# A minibinder against a DUF3992 domain-containing protein

The target was a DUF3992 domain-containing protein from Bacillales.

Target sequence: MTCKNFNHSCPDRPQEETLTFSNCTPVSGSNPPTSLNTILHVDDEITAVVAFSLENTGDNDIHLTVTFSDGDPAFTNTVEVGSSLAGVFANVREITIHSDGSPITGIFKYQITYTFDV

Starting binder sequence: SLSPRDRAFNALLNNLLDSDFFARLYEARDDPERRREVLAELAAENADGVRDLYAALRGGEPPPPDFDAAAFGLEYFLRYQKIIMNQVDMKARQ

Predicted starting complex, target first:
């Protein structure tokens, strides 16, 4: 059972690194129900945890969808006028917003933590 | 809150995204040699930010007098280029 203690100091193993990037951006759209506005995207080679909030600053409901890289069912929610949604999601592929064709406006704040092999 | 390394890298990445480097990297997204050239220029033009990144990686120690900020910065950008390009792709979608 030497790997339990000995390997704590074994330096030559490949390491995963993390890097966190934060941003706050206005988002808008007048997308019809068949067209989606992507507000966050994670490329296929990358694994990411996303903490975000979306504030609805407009006059119409925002329909938000989070899809995942691991095949889990999408998360969906409606951010009503004057409300906000916040959450933390692992294995994020994409975050999109849409409306029923009405204009939507919001403020999207996020912190994305990338995990990757060095 | 962000680590000192992540804050220094965020500052460099924000400079990229808020400059003409964004369009140049997006145009080069499918050309690894063009991407490398653009990233080399970014490192050369942001030497102060690269020095800050070095210090953040070293617990606040300043770089040595003969520090080659352009070479260090390019090596670091290439190490993280998938992350950089993900942010470029996100901005291009907006």
């Amino acid at each position: 059972m030497t790997c339990k203690n000995f390997n704590h100091s074994c330096p030559d193993r490949p390491q995963e690194e993390t890097l966190t990037f934060s941003n706050c951006t206005p988002v808008s759209g007048s997308n019809p129900p068949t067209s989606l506005n992507t507000i966050l995207h994670v490329d296929d080679e990358i694994t990411a945890v996303v903490a975000f909030s979306l504030e609805n600053t407009g006059d119409n409901d925002i329909h938000l969808t989070v899809t995942f890289s691991d095949g889990d069912p999408a998360f969906t929610n409606t951010v009503e006028v004057g409300s906000s949604l916040a959450g933390v999601f692992a294995n994020v592929r994409e975050i999109t917003i849409h409306s029923d064709g009405s204009p939507i406006t919001g403020i999207f704040k996020y912190q994305i933590t990338y995990t990757f092999d060095v | 809150s962000l680590s000192p390394r992540d804050r220094a890298f965020n500052a460099l990445l924000n400079n990229l995204l808020d400059s003409d480097f964004f369009a140049r990297l997006y145009e080069a997204r499918d050309d690894p040699e063009r991407r490398r050239e653009v990233l080399a220029e970014l490192a050369a033009e942001n030497a102060d930010g690269v020095r800050d990144l070095y210090a953040a990686l070293r617990g606040g120690e300043p770089p040595p007098p003969d520090f080659d900020a352009a070479a260090f910065g390019l090596e670091y950008f290439l190490r993280y280029q998938k992350i950089i390009m993900n942010q470029v792709d996100m901005k291009a979608r907006q």

All structures and outcomes here were predicted by computer, and none was tested in an experiment.

## Helix 1 beside target F21

The L13M mutant, assessed against the target, showed essentially no change in predicted affinity. Leucine and methionine both packed on target F21 from the binder's helix 1, suggesting that either nonpolar chain could cover the ring. The starting design remained the parent, the best design so far and the basis for the next mutant.

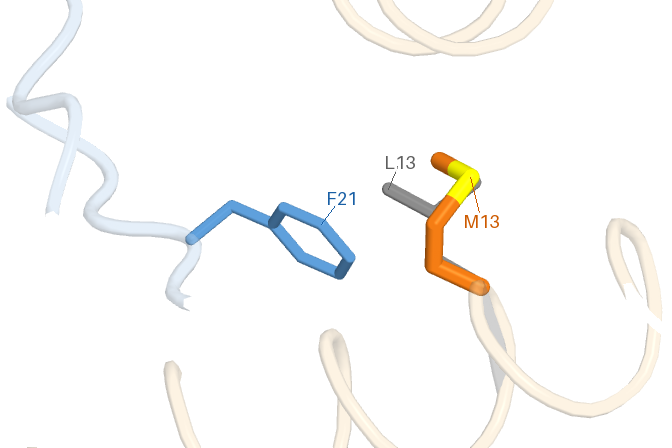
L13M beside target F21, with the old side chain in gray, the new one in orange and target residues in blue. Throughout, dashed lines are the polar contacts of just the one model drawn; the text follows the consensus of the predictions, so the two can differ.

Carrying L13F+K82A, the binder was expected to attach far less firmly. F13 still lay against target F21, though with a bulkier, stiffer side chain. In helix 5, K82 had packed on target E45, whereas alanine only grazed target I46. Crowding at 13 or the loss of a positive charge near an acidic loop could have been responsible.

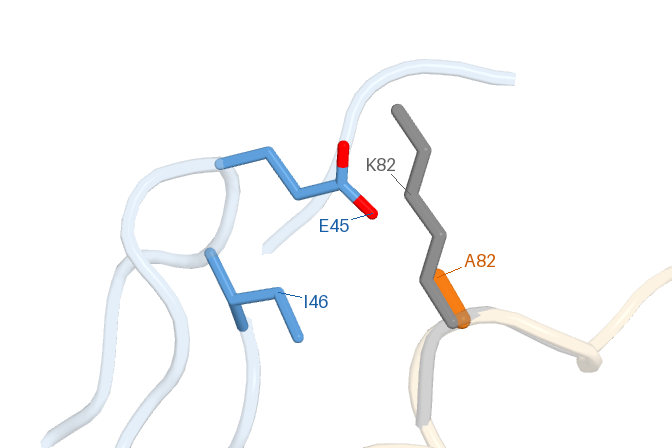
K82A with target E45 and I46.

## Helix 5 along the target's strands and acidic loop

The model indicated that I83V strengthened the interface. Isoleucine had packed on target I46, Y114 and F116. Valine, one carbon smaller, kept the aromatic contacts and exchanged I46 for target L19. Binder D89 also no longer sat close to the like charge of target D43. The smaller branched side chain may have let the helix settle more comfortably, and this mutant became the parent.

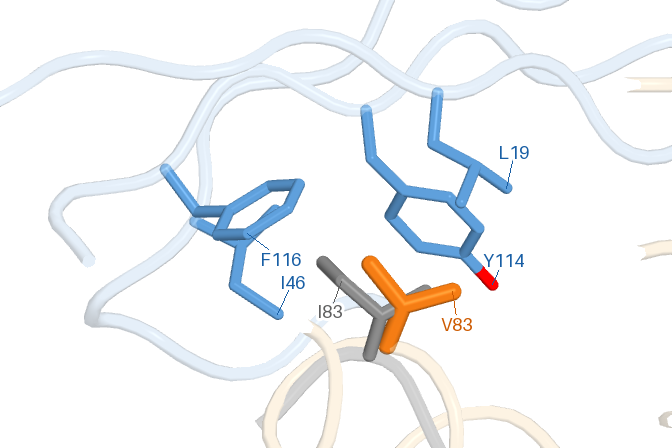
I83V among target L19, I46, Y114 and F116.

As for Y80V+N86K, it was predicted to bind much worse than the new parent. Valine kept the tyrosine's contacts with target L19 and F116. N86 had hydrogen-bonded to target Y114 and to the backbone of target H41 and D43, and lysine replaced these bonds with a salt bridge to D43. The charge pair probably could not make up for the amide's bonds, although the smaller residue at 80 may also have mattered.

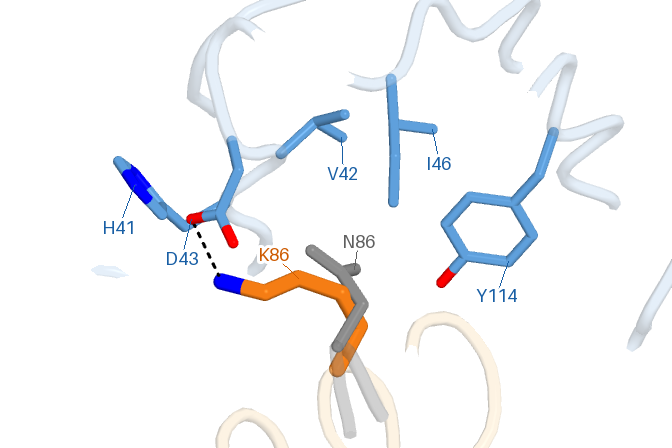
N86K with target H41, V42, D43, I46 and Y114.

Y80N+R93E brought a loss in computed affinity. N80 still touched target L19 and F116, and E93, like the arginine, packed on target H41. Elsewhere, binder D6 lost its hydrogen bond to the backbone of target T20, and binder D89 again approached target D43. A polar amide on a nonpolar patch was one plausible cost, but its effect could not be separated from the charge reversal at 93.

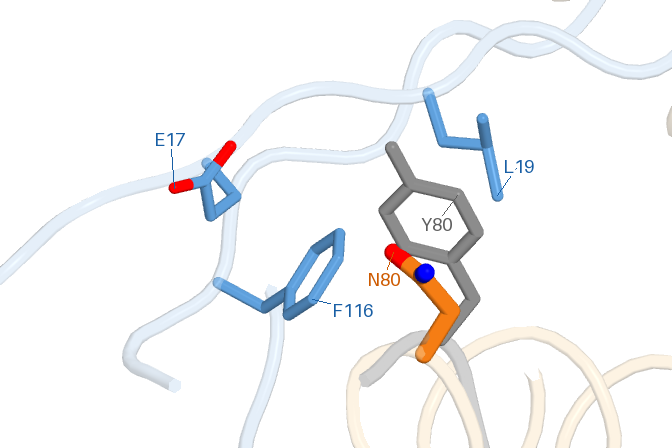
Y80N with target E17, L19 and F116.

With Q87F, the modelled attachment was far weaker. Glutamine had packed on target F21 and Y114 while hydrogen-bonding to target Y110 and Y114. Phenylalanine preserved the packing but could form no such bonds, and binder M90 lost touch with Y110. Despite its aromatic surroundings, this position apparently needed a polar partner for the tyrosine hydroxyls.

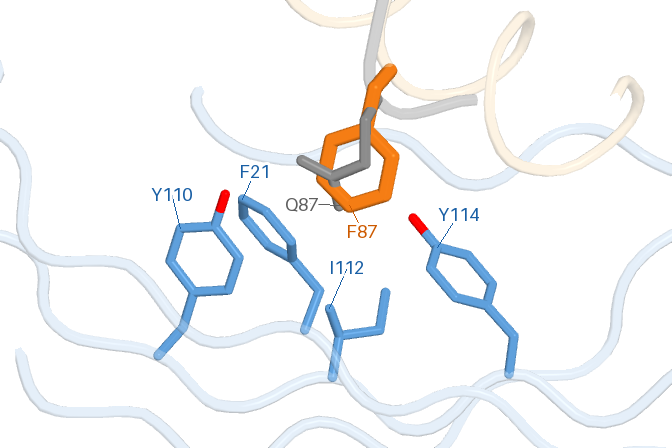
Q87F among target F21, Y110, I112 and Y114.

According to the model, N14F+N86Y greatly weakened the interface. F14 kept the contact with target F21 and added target N23. Y86 reached target V42 and still bonded to the backbone of target D43, but lost the hydrogen bonds to target H41 and Y114. Binder M90 and R93 both left H41, so the larger ring may have displaced the end of helix 5, though F14 could have shared the blame.

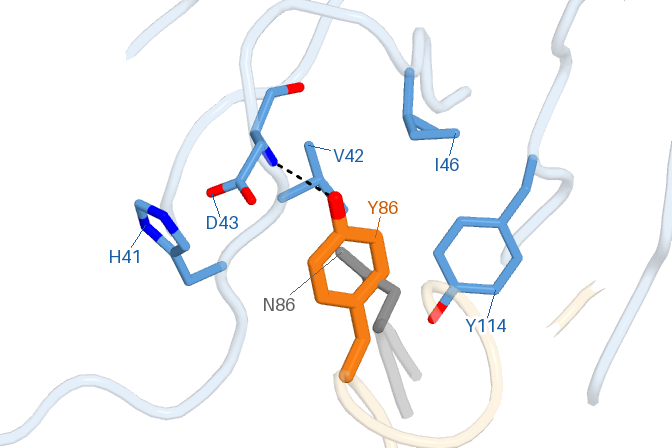
N86Y with target H41, V42, D43, I46 and Y114.

The K82D+V83A mutant was predicted to bind much more poorly. In the parent, K82 formed a salt bridge with target E45. Aspartate lost it and brought a negative charge toward that acidic loop. Alanine at 83 still touched target Y114 and F116 but no longer reached L19. Repulsion and an underfilled patch were both reasonable explanations.

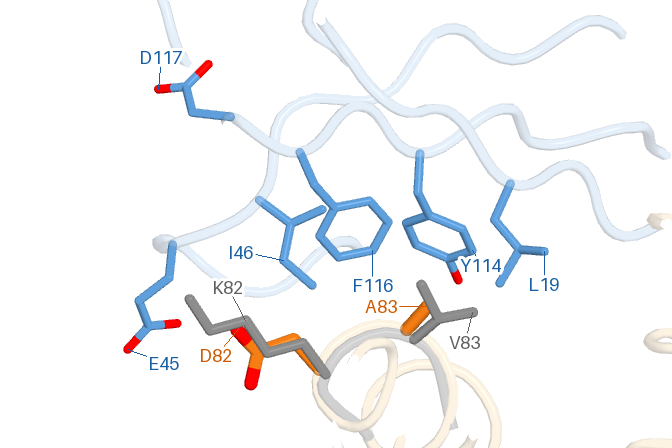
K82D+V83A with target L19, E45, I46, Y114, F116 and D117.

## Helix 1 and helix 5 around target E17 to N23

L17Q caused a large drop in predicted affinity. This helix 1 leucine had only brushed target F21, and glutamine made similarly faint contact with F21 and target N23. Binder Q87 lost its hydrogen bond to target Y110, but the direct contacts hardly explained so large an effect. Leucine may have helped hold the binder's own helices in place.

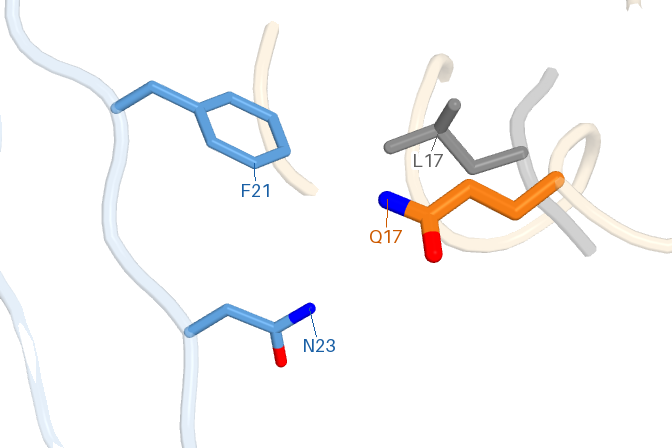
L17Q near target F21 and N23.

Carrying D6G+Y80N, the binder was expected to hold on far less firmly, and the model could not place it reliably on the target. In the parent, D6 had packed on target L19 and T20 and hydrogen-bonded to the T20 backbone, while Y80 lay on target L19 and F116. Glycine has no side chain for those contacts and tends to destabilize helices. Y80N had now appeared in two unfavorable mutants, though never alone.

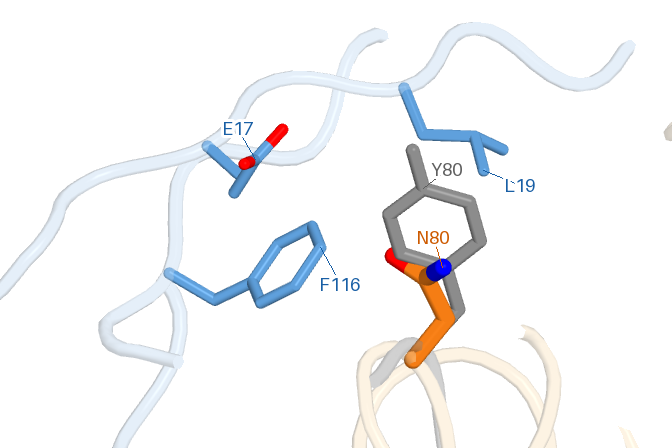
Y80N with target E17, L19 and F116, shown with the mutant laid onto the parent's pose.

The model suggested that R5Q+R79K weakened the interface. Binder R5 had formed a salt bridge with target E17 and a hydrogen bond to the backbone of target T18, whereas glutamine merely packed on target L19. K79 preserved the arginine's salt bridge to E17 and its packing on target V118. The contacts therefore pointed toward position 5, without isolating it.

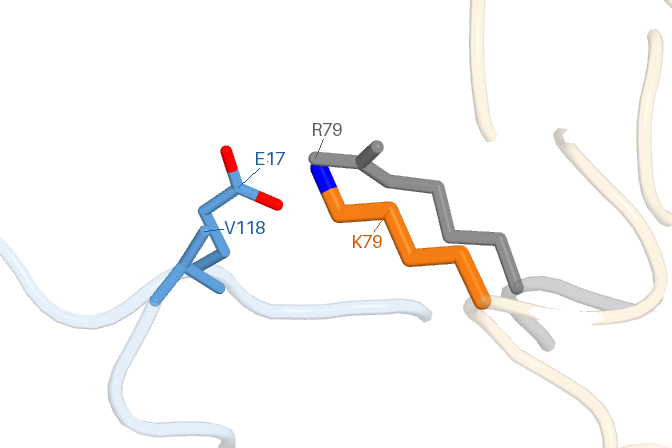
R79K with target E17 and V118.

For F9R+Q87F, predicted binding was much worse, and no trustworthy arrangement of the complex emerged. Binder F9 had packed on target L19, so arginine would have brought a charge to a nonpolar contact. Q87F, which removed the hydrogen bonds to target Y110 and Y114, had already been very costly alone, leaving the contribution of F9R unknown.

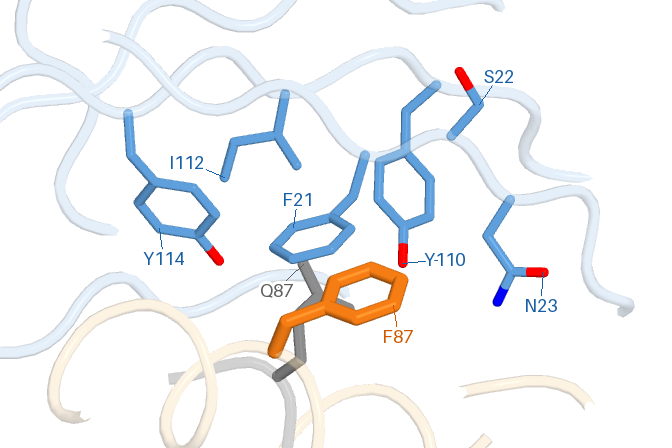
Q87F with target F21, S22, N23, Y110, I112 and Y114.

## Helix 5 from target H41 to V118

N86S produced a large loss in computed affinity. Serine kept the hydrogen bond to the backbone of target H41 and still touched target Y114. It lost the hydrogen bonds to Y114 and the target D43 backbone, along with the packing on target I46. Together with the lysine and tyrosine mutants, this suggested that the site needed asparagine's particular length and bonding geometry.

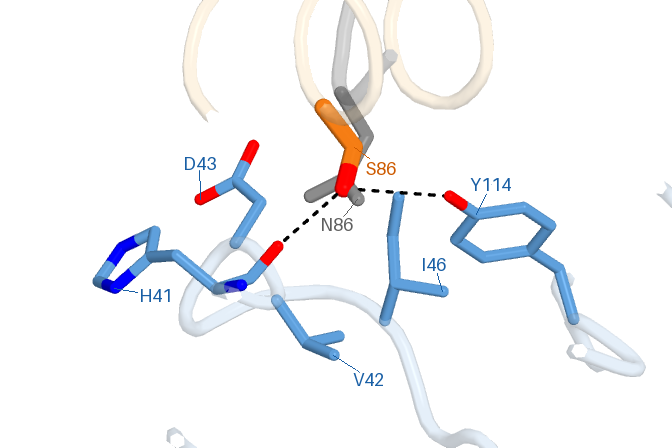
N86S with target H41, V42, D43, I46 and Y114.

With Y80M+M90I, the binder was predicted to attach more firmly. M80 kept the tyrosine's packing on target L19 and F116 and added target E17. I90 touched only target L40, where methionine had also reached target H41 and Y110. Binder K82 gained packing on F116, while binder N86 gave up its bond to the target D43 backbone and binder D89 moved near D43 again.

Better-fitting nonpolar side chains may have outweighed these costs, but neither change could be credited alone. This mutant, still carrying I83V, became the parent.

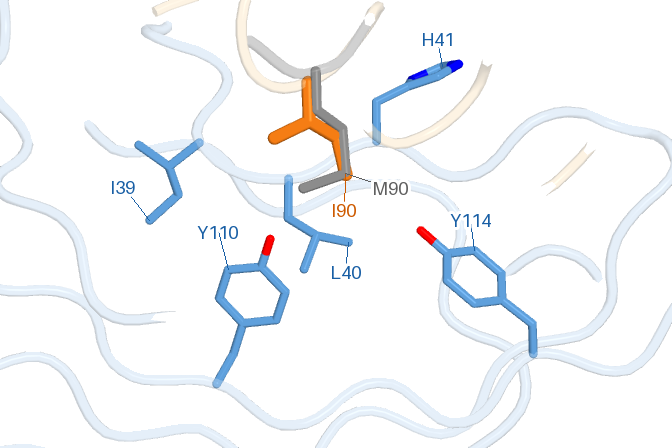
M90I with target I39, L40, H41, Y110 and Y114.

In the model, R79H+K82R weakened the interface. Histidine stayed on target V118 but replaced the salt bridge to target E17 with a hydrogen bond. K82 had paired with target E45, packed on target I46 and F116, and bonded to the backbone of target D117. Arginine made only glancing contacts there, so a positive charge alone apparently did not preserve those interactions. Either lost salt bridge could have contributed.

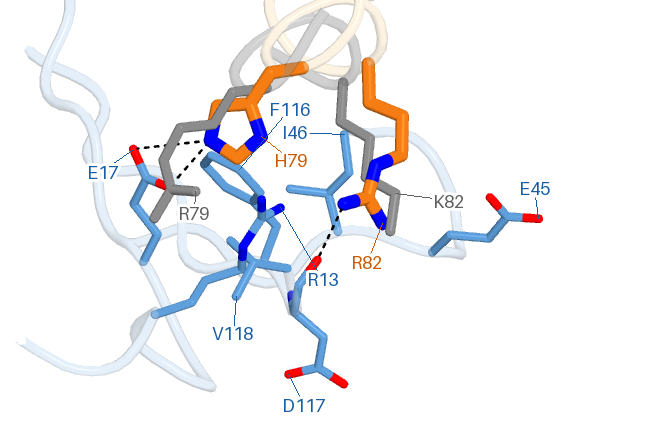
R79H+K82R with target R13, E17, E45, I46, F116, D117 and V118.

## The rim of helix 1

The N14T mutant was predicted to bind about as well as the parent. Asparagine had packed on target F21, which threonine scarcely reached, but binder L17 now packed on that ring and may have compensated. The change was not carried forward.

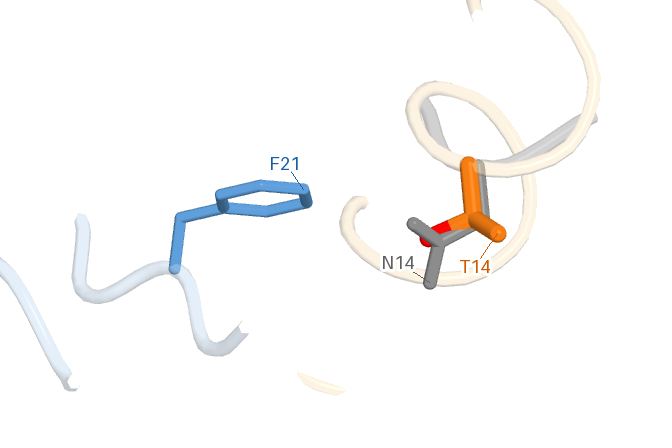
N14T beside target F21.

## The interface as a whole

The best design carried Y80M+I83V+M90I. It was predicted to bind far better than the starting design, and its interface was modelled with confidence.

Final binder sequence: SLSPRDRAFNALLNNLLDSDFFARLYEARDDPERRREVLAELAAENADGVRDLYAALRGGEPPPPDFDAAAFGLEYFLRMQKVIMNQVDIKARQ

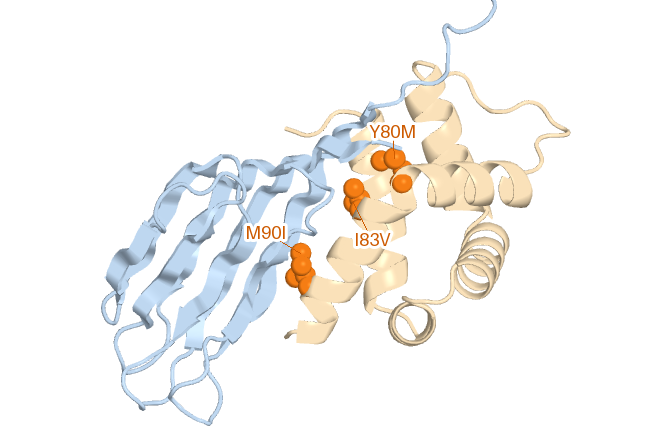
The final complex, with the target in pale blue, the binder in pale orange and side chains that differ from the start as orange spheres.

The predictions favored nonpolar side chains of moderate size along binder helix 5: valine at 83 against target L19, Y114 and F116, and, as a pair, methionine at 80 and isoleucine at 90, the latter on target L40. Beside these, they favored the amides of binder N86 and Q87, which bonded to the target's H41 backbone and its tyrosines Y110 and Y114. The best design also kept positive charges facing the acidic edge, with binder R5 and R79 at target E17 and binder K82 at target E45.

In helix 1, the favored design retained L17, with F9 on target L19 and D6 and N10 bonding to the target's strand backbone. Methionine at binder position 13 and threonine at 14 were tolerated. The clearest changes to avoid, according to the predictions, were a phenylalanine at 87, a shortened side chain at 86 and a polar glutamine at 17. Evidence from paired changes also argued, less directly, against bulky residues at 86, glycine at 6, asparagine at 80 and the loss of the salt bridges.